The target is the eukaryotic 13 kDa ribonucleoprotein-associated protein.

Target sequence: MSAQPNPKAFPLANAQLTNQILDLIQQAQHYKQLKKGANEATKTLNRGICEFIVMTADVEPIEIVLHLPLLCEDKNVPYVFLPSKTALGRACGVSRPVIAASVTTNEARELNAQIQAVKNEIEKLLI

Starting nanobody, numbered sequentially rather than by an antibody scheme: EVQLVESGGGLVQAGGSLRLSCVASGIIVSTRKLAWYRQPPGNERDWVATIKGDTLKYADSVKGRFTVSRDNAKNTLYLQMNSLEPEDTATYYCWDFRERIWGQGTLVTVSS

Co-folded model of the target and the binder:
């Protein structure tokens, strides 16, 4: 409770949305619809295959990921910050922290509804 | 170096009007996507309005009552708030999407 999130890490997902996103990321990894890291996320945005971007609010310095919000705004792609790079790393299936990730487009219908639900929740934060 | 400073808040009766100002330094207001957000007491920040170029967008709860404008000569973003209701009571913040900074906020209290 003494730690404050970085004010530049806006919007920050609440606990419920965070859990929903981390669960989706775990499934996206299984379906090969996940790219991990800021550089890989950037590539998905430039290629037009990105459904949404997550970053983490506890990355230091936060400037490492701040090109992503700008690119997302330019590409009209939803984005959100999660509280913990360690939690994101676990959801991504790796033993290291992950500071950014991209959930990518796939024609597989298994995730389409869940991806759209997450995008809708993120868009309520970003108007 | 980049700063946003909100002002113009205060106590106003329901049905009244206020104009909030957001004075910017280190950025040029006319070139930026900027927004007004508000934080009611004990609640999260809610979106109020966004301006980008000639495009203006407003939250449904404020449409027809609030107007966003800019004064390029003063490098200032304005929020004209008319027909104020007690539900509009909040600390109002401006936000620059590129620099990702908030101002310190200005408190608006609407009494019944």
């Amino acid at each position: 409770m003494s730690a404050q999130p970085n004010p530049k890490a806006f919007p920050l997902a609440n606990a419920q949305l965070t859990n929903q996103i981390l669960d989706l990321i775990q499934q996206a990894q299984h379906y090969k619809q996940l790219k991990k890291g800021a550089n890989e996320a950037t590539k998905t945005l430039n290629r037009g295959i990105c459904e949404f971007i997550v970053m983490t609010a506890d990355v230091e310095p936060i400037e490492i990921v701040l090109h992503l919000p700008l690119l997302c705004e330019d590409k009209n792609v939803p984005y959100v910050f999660l509280p913990s790079k360690t939690a994101l790393g676990r959801a991504c299936g790796v033993s290291r922290p992950v500071i950014a990730a991209s959930v990518t487009t796939n024609e597989a219908r298994e995730l389409n509804a869940q991806i759209q639900a997450v995008k809708n929740e993120i868009e309520k934060l970003l108007i | 170096e980049v700063q946003l400073v909100e002002s113009g808040g205060g106590l106003v009766q329901a049905g009244g009007s206020l104009r909030l100002s957001c004075v910017a330094s280190g950025i040029i207001v006319s070139t930026r996507k900027l927004a007004w957000y508000r934080q009611p007491p004990g609640n999260e920040r809610d979106w109020v309005a966004t301006i980008k170029g000639d495009t203006l967008k407003y939250a449904d709860s404020v449409k027809g009552r609030f107007t966003v404008s800019r004064d390029n000569a003063k490098n200032t973003l304005y929020l004209q708030m008319n027909s104020l209701e007690p539900e509009d009571t909040a600390t109002y913040y401006c936000w620059d999407f590129r620099e990702r900074i908030w101002g310190q906020g200005t408190l608006v209290t609407v009494s019944s």

All structures and binding outcomes here are computed predictions, not measurements.

What happens if we change the binder's lysine 33 to leucine? This CDR1 lysine forms a salt bridge with the target's Glu73. The edit is predicted to diminish binding sharply, and no reliable complex emerges, plausibly because leucine has no charge to offer the glutamate. The starting design remains the template, the best design so far, on which each trial builds.

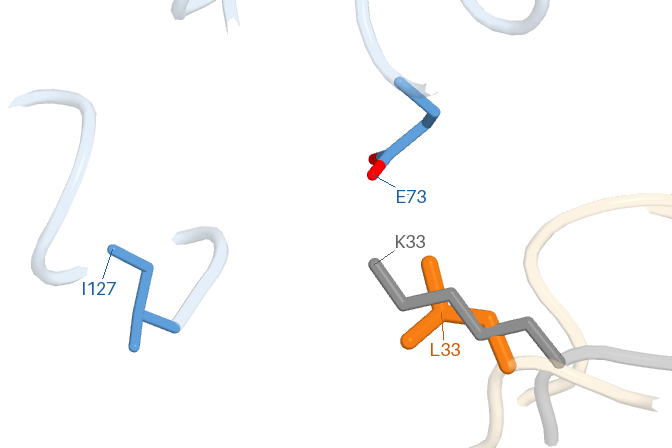
Lysine 33 to leucine, with the old side chain gray, the new one orange, and target residues Glu73 and Ile127 blue. Dashes in these pictures mark polar contacts in a single prediction; a bond that most other predictions lack is treated as absent in the text.

How about arginine 100 to methionine, in CDR3? The arginine hydrogen-bonds to the target's Tyr79 and the backbone of Lys8 and Phe10, while resting against Lys8, Leu66 and Pro69. Predicted binding is greatly diminished, and the binder's placement becomes uncertain. Methionine is long and flexible, but probably cannot stand in for the guanidinium group's hydrogen bonds.

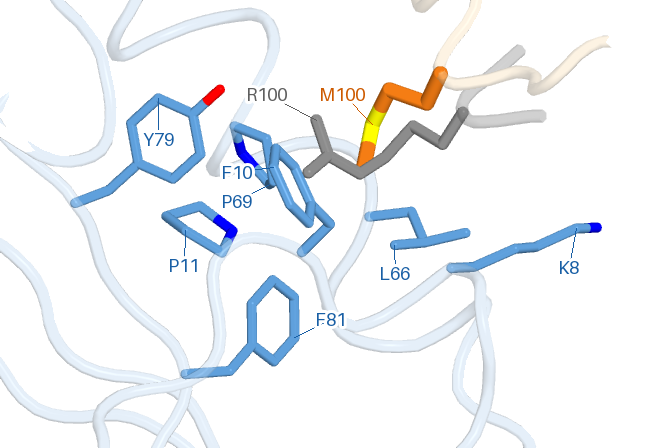
Arginine 100 to methionine, among target residues including Lys8, Phe10 and Tyr79.

What does lysine 57 to arginine do? This CDR2 lysine has no lasting contact with the target. Predicted binding is essentially unchanged, so the template keeps its lysine. The arginine reaches the target's Ile127, but that contact apparently adds little.

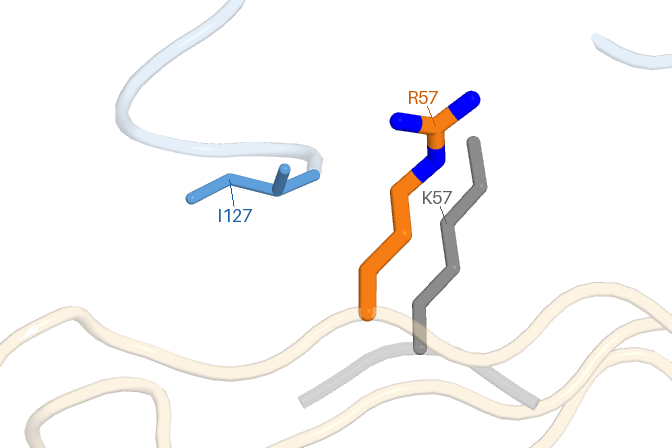
Lysine 57 to arginine, beside the target's Ile127.

What if we combine arginine 32 to histidine, phenylalanine 97 to asparagine and glutamate 99 to threonine? Arg32, in CDR1, has no stable partner on the target. In CDR3, Phe97 grazes the target's Leu70, Glu73, Tyr79 and Ile127, and Glu99 grazes Lys8. The combination is predicted to boost binding and becomes the template.

Asn97 now hydrogen-bonds to Glu73, while His32 and Thr99 engage no more than their predecessors. The binder's Arg98 loses its contact with Leu70, and Arg100 its bond to Tyr79. The new hydrogen bond may explain the gain, but this trial cannot separate the edits.

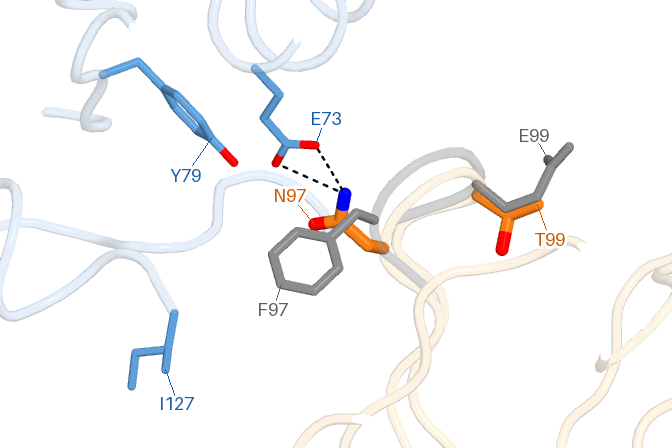
Phenylalanine 97 to asparagine and glutamate 99 to threonine, with the target's Glu73, Tyr79 and Ile127.

How does the new template respond to arginine 100 to glutamine? The arginine still bonds to the target's backbone at Lys8 and Phe10 and lies against Lys8, Leu66 and Pro69. This edit is predicted to diminish binding severely, leaving no dependable pose. Glutamine can donate hydrogen bonds, so polarity alone seems insufficient without arginine's reach or charge.

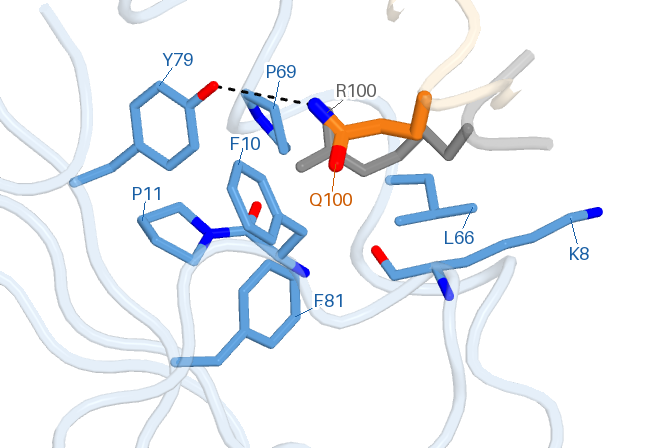
Arginine 100 to glutamine, near the target's Lys8, Phe10, Leu66 and Pro69.

And asparagine 97 to glycine? The asparagine hydrogen-bonds to the target's Glu73. Modelled binding diminishes steeply, and the complex cannot be placed with confidence. Glycine removes the bonding side chain and may also loosen CDR3.

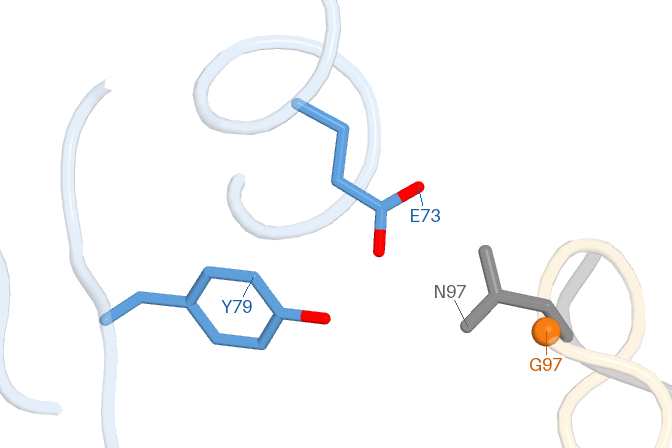
Asparagine 97 to glycine, with the target's Glu73 and Tyr79.

What would you expect from threonine 50 to leucine? This CDR2 threonine just brushes Ile127, the target's C-terminal residue. The edit is predicted to boost binding, and it joins the template. Leu50 packs against Ile127, as the binder's Lys33 and Tyr37 now do too, and its Arg98 returns to the target's Leu70. A longer aliphatic side chain probably completes a hydrophobic cradle for the end of the target chain.

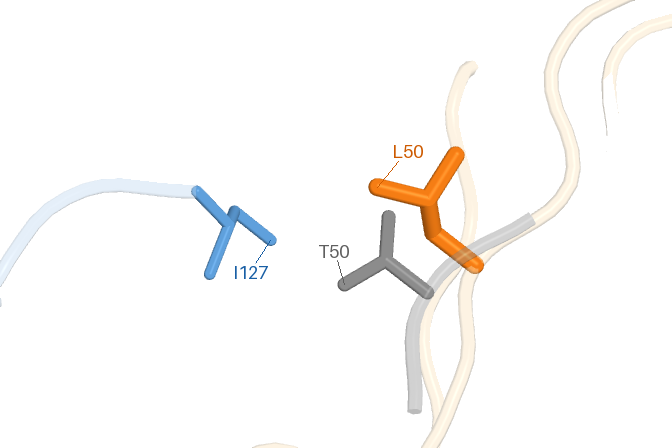
Threonine 50 to leucine, next to the target's Ile127.

What comes of lysine 33 to proline, asparagine 97 to arginine and isoleucine 101 to proline together? In this template, Lys33 lies against the target's Ile127 and hydrogen-bonds to its backbone. Asn97 bonds to Glu73, and Ile101, in CDR3, leans on the target's Lys8. The set is predicted to diminish binding greatly, with no convincing arrangement of the partners. Lost hydrogen bonds or loops distorted by proline could be responsible.

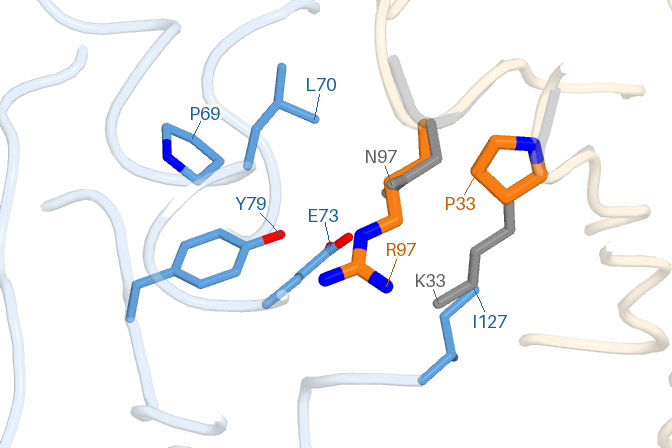
Asparagine 97 to arginine and lysine 33 to proline, overlaid on the template's pose near the target's Glu73, Tyr79 and Ile127.

What about isoleucine 101 to asparagine, on its own? The isoleucine rests on the target's Lys8. This edit is predicted to boost binding greatly and is carried forward. Asn101 only skims Lys8, but the binder's Thr99 gains a backbone hydrogen bond to that lysine, while Arg98 leaves the target's Leu70. The benefit may therefore be indirect, with CDR3 settling into a better position.

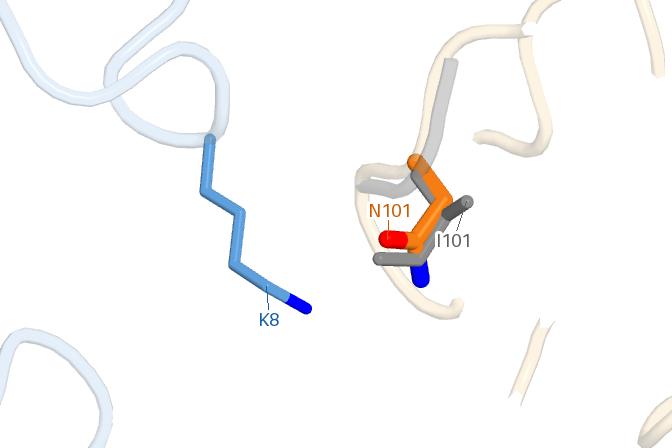
Isoleucine 101 to asparagine, beside the target's Lys8.

How does lysine 33 to tryptophan fare? The lysine holds the target's Ile127 through packing and a hydrogen bond to its backbone. Computed binding is heavily diminished. Tryptophan lies against the target's Glu73 instead, apparently a poor exchange for the lysine's grip on the chain end.

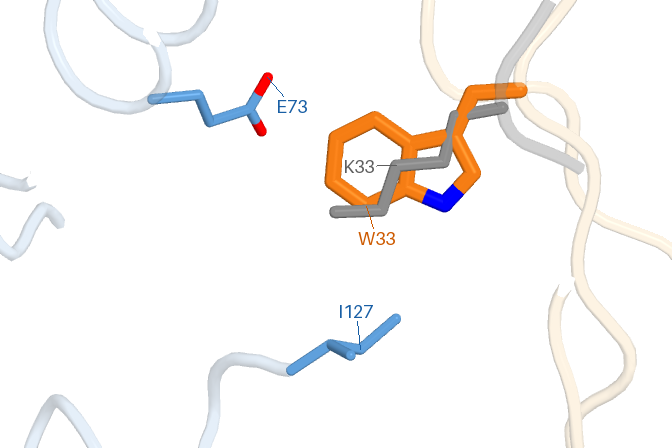
Lysine 33 to tryptophan, with the target's Glu73 and Ile127.

Where do lysine 33 to arginine, leucine 50 to phenylalanine and asparagine 97 to lysine take us? Lys33 and Leu50 both meet the target's Ile127, and Asn97 bonds to its Glu73. Together the edits are predicted to diminish binding drastically, and no trustworthy pose results. Position 33 stays positive and position 50 hydrophobic, so shape may matter, although the edit at 97 could explain the loss by itself.

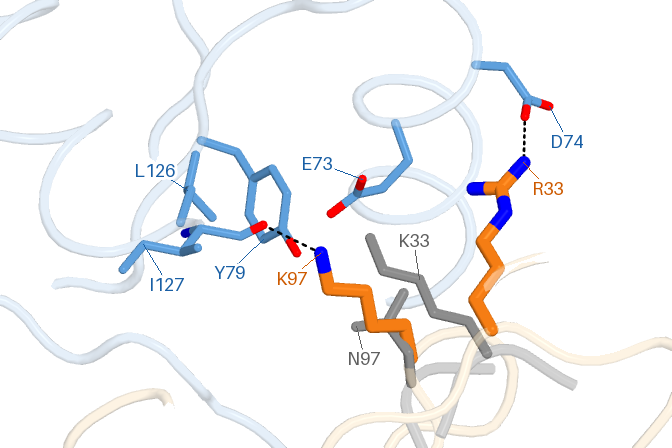
Asparagine 97 to lysine and lysine 33 to arginine, near the target's Glu73, Asp74 and Ile127.

What of lysine 33 to tyrosine, asparagine 97 to arginine and arginine 100 to leucine? Lys33 bonds to the target's Ile127 and Asn97 to Glu73. Arg100 has its familiar contacts with Lys8, Phe10, Leu66 and Pro69, and in this template bonds to Tyr79 again. Predicted binding diminishes sharply, and the binder finds no clear position. Disturbing so many polar anchors is the likely cause, though their shares are unknown.

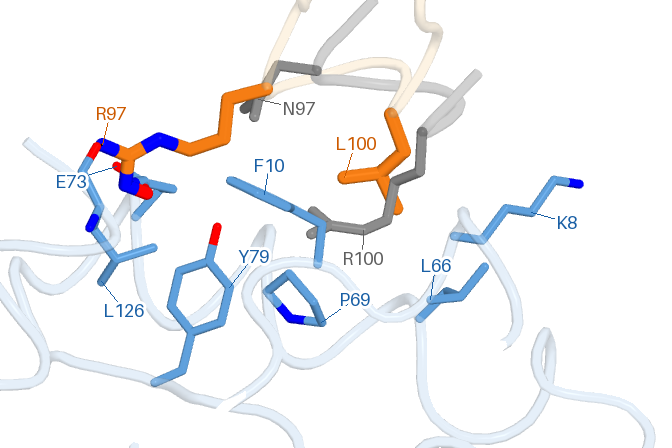
Arginine 100 to leucine and asparagine 97 to arginine, among the target's Lys8, Phe10, Glu73 and Tyr79.

What follows from asparagine 97 to isoleucine? Here we start from the hydrogen bond to the target's Glu73. The edit is predicted to diminish binding by a wide margin. Ile97 packs against the target's Ile127, while the binder's Lys33 stops doing so. The new hydrophobic contact seems not to repay the lost bond and the disturbed neighbor.

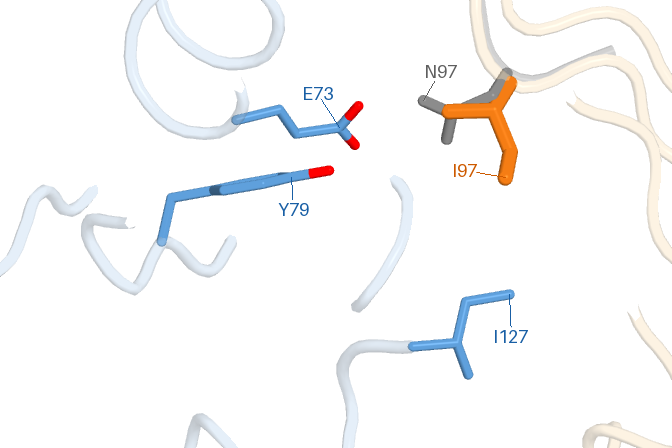
Asparagine 97 to isoleucine, with the target's Glu73, Tyr79 and Ile127.

How about lysine 33 to phenylalanine? The lysine lies along the target's Ile127 and bonds to its backbone. Expected binding is greatly diminished. The ring makes no sustained target contact, which suggests that it replaces neither the lysine's amino group nor its flexible stem.

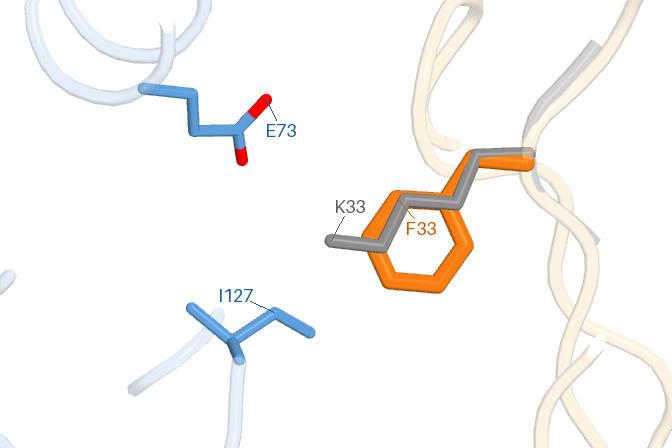
Lysine 33 to phenylalanine, near the target's Glu73 and Ile127.

What happens with alanine 35 to phenylalanine? This CDR1 alanine lightly touches the target's Ile127. The edit is predicted to diminish binding severely, and no well-defined complex appears. There is probably too little room for a ring beside Ile127.

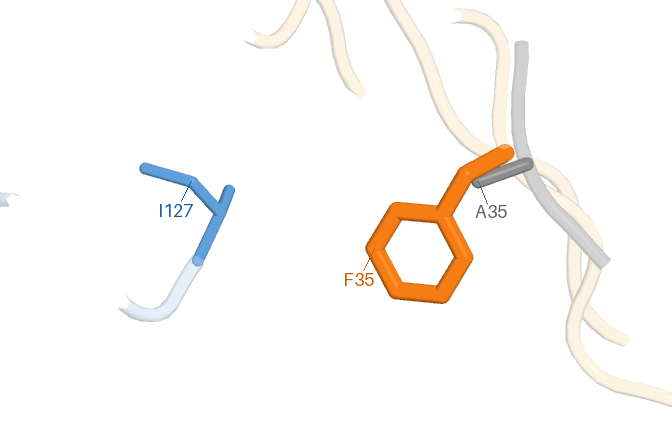
Alanine 35 to phenylalanine, beside the target's Ile127.

And arginine 100 to glutamate? The arginine bonds to the target's Tyr79 and the backbone of Lys8 and Phe10, with Leu66 and Pro69 alongside. Modelled binding diminishes drastically, and the pose is unreliable. Backbone carbonyls need hydrogen-bond donors, so a shorter, negatively charged acceptor is presumably a poor match.

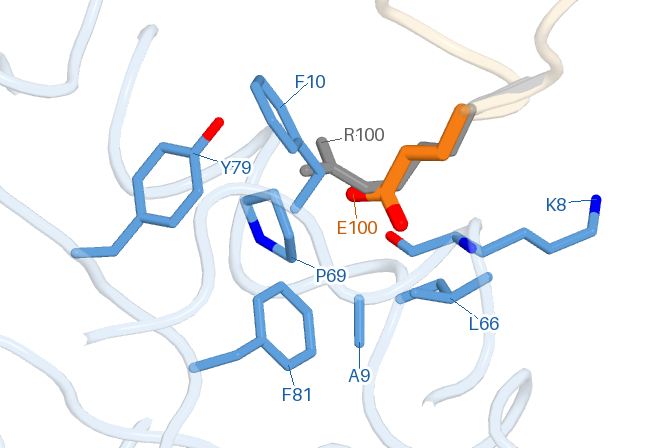
Arginine 100 to glutamate, overlaid on the template's pose near the target's Lys8, Phe10 and Tyr79.

What does asparagine 97 to leucine bring? The asparagine's partner is still the target's Glu73. This edit is predicted to diminish binding greatly. Leucine only grazes Glu73 and Ile127, and the binder's Lys33 loses both its packing and its hydrogen bond at Ile127. Asn97 may thus help position Lys33 as well as making its own bond.

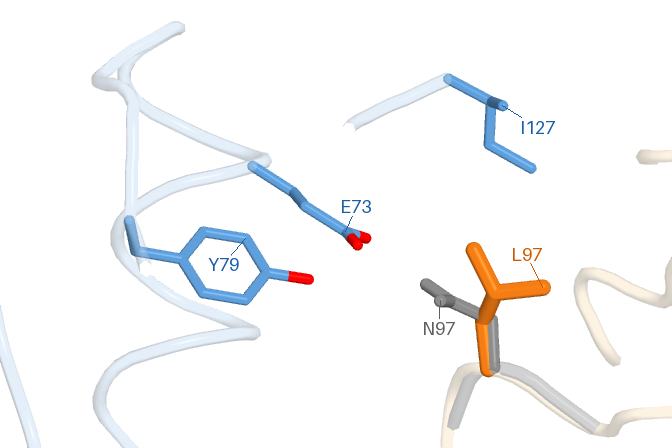
Asparagine 97 to leucine, with the target's Glu73, Tyr79 and Ile127.

What would you expect from leucine 50 to tryptophan? The leucine sits against the target's Ile127. Predicted binding is sharply diminished. Tryptophan still meets Ile127, but the binder's Lys33 no longer packs there, suggesting that the large ring crowds the site.

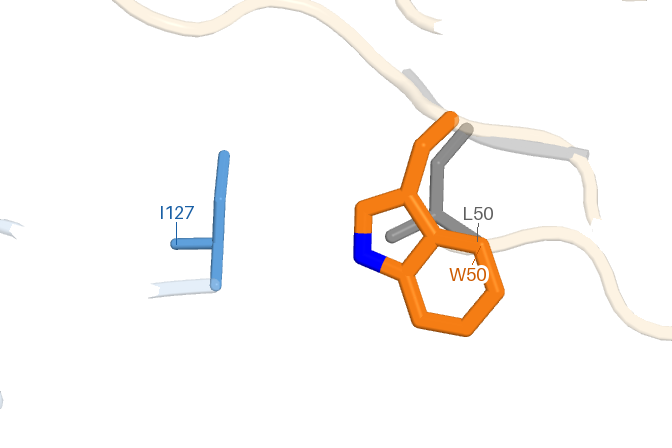
Leucine 50 to tryptophan, next to the target's Ile127.

The best design overall carries arginine 32 to histidine, threonine 50 to leucine, phenylalanine 97 to asparagine, glutamate 99 to threonine and isoleucine 101 to asparagine. Together these are predicted to boost binding greatly over the start, with a confidently modelled interface.

Final sequence: EVQLVESGGGLVQAGGSLRLSCVASGIIVSTHKLAWYRQPPGNERDWVALIKGDTLKYADSVKGRFTVSRDNAKNTLYLQMNSLEPEDTATYYCWDNRTRNWGQGTLVTVSS

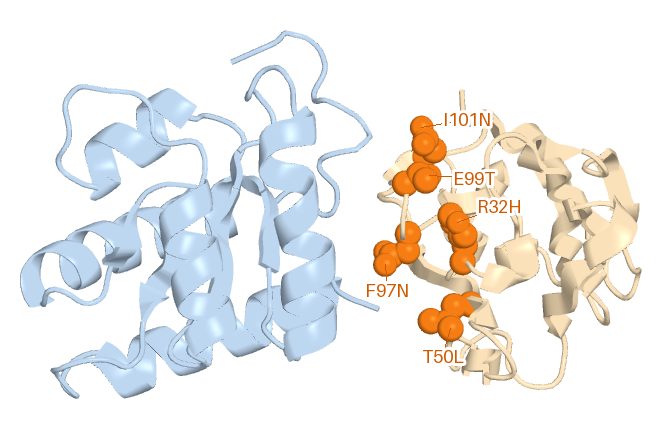
The whole final complex, with the target pale blue, the binder pale orange and side chains that differ from the start as orange spheres.

So what does this target want from a binder? In CDR3, the predictions favor arginine at 100, a long, positive donor that reaches the target's Tyr79 and the backbone of Lys8 and Phe10. They favor a compact polar residue at 97, where asparagine bonds to the target's Glu73. At 101 they prefer asparagine to isoleucine, accompanied by a backbone bond between the binder's Thr99 and the target's Lys8.

Around the target's Ile127, they favor lysine at 33, a small residue at 35 and a medium-sized aliphatic one at 50. Framework aromatics, which no trial edits, complete the interface. The binder's Tyr37 and Trp47 meet Ile127, its Tyr37, Trp95 and Trp102 meet Phe10, and Trp102 also packs against the target's Pro7 and bonds to its backbone.

The predictions argue against replacing the binder's Arg100 or Lys33, against glycine or hydrophobic side chains at 97, and against bulky rings at 35 or 50.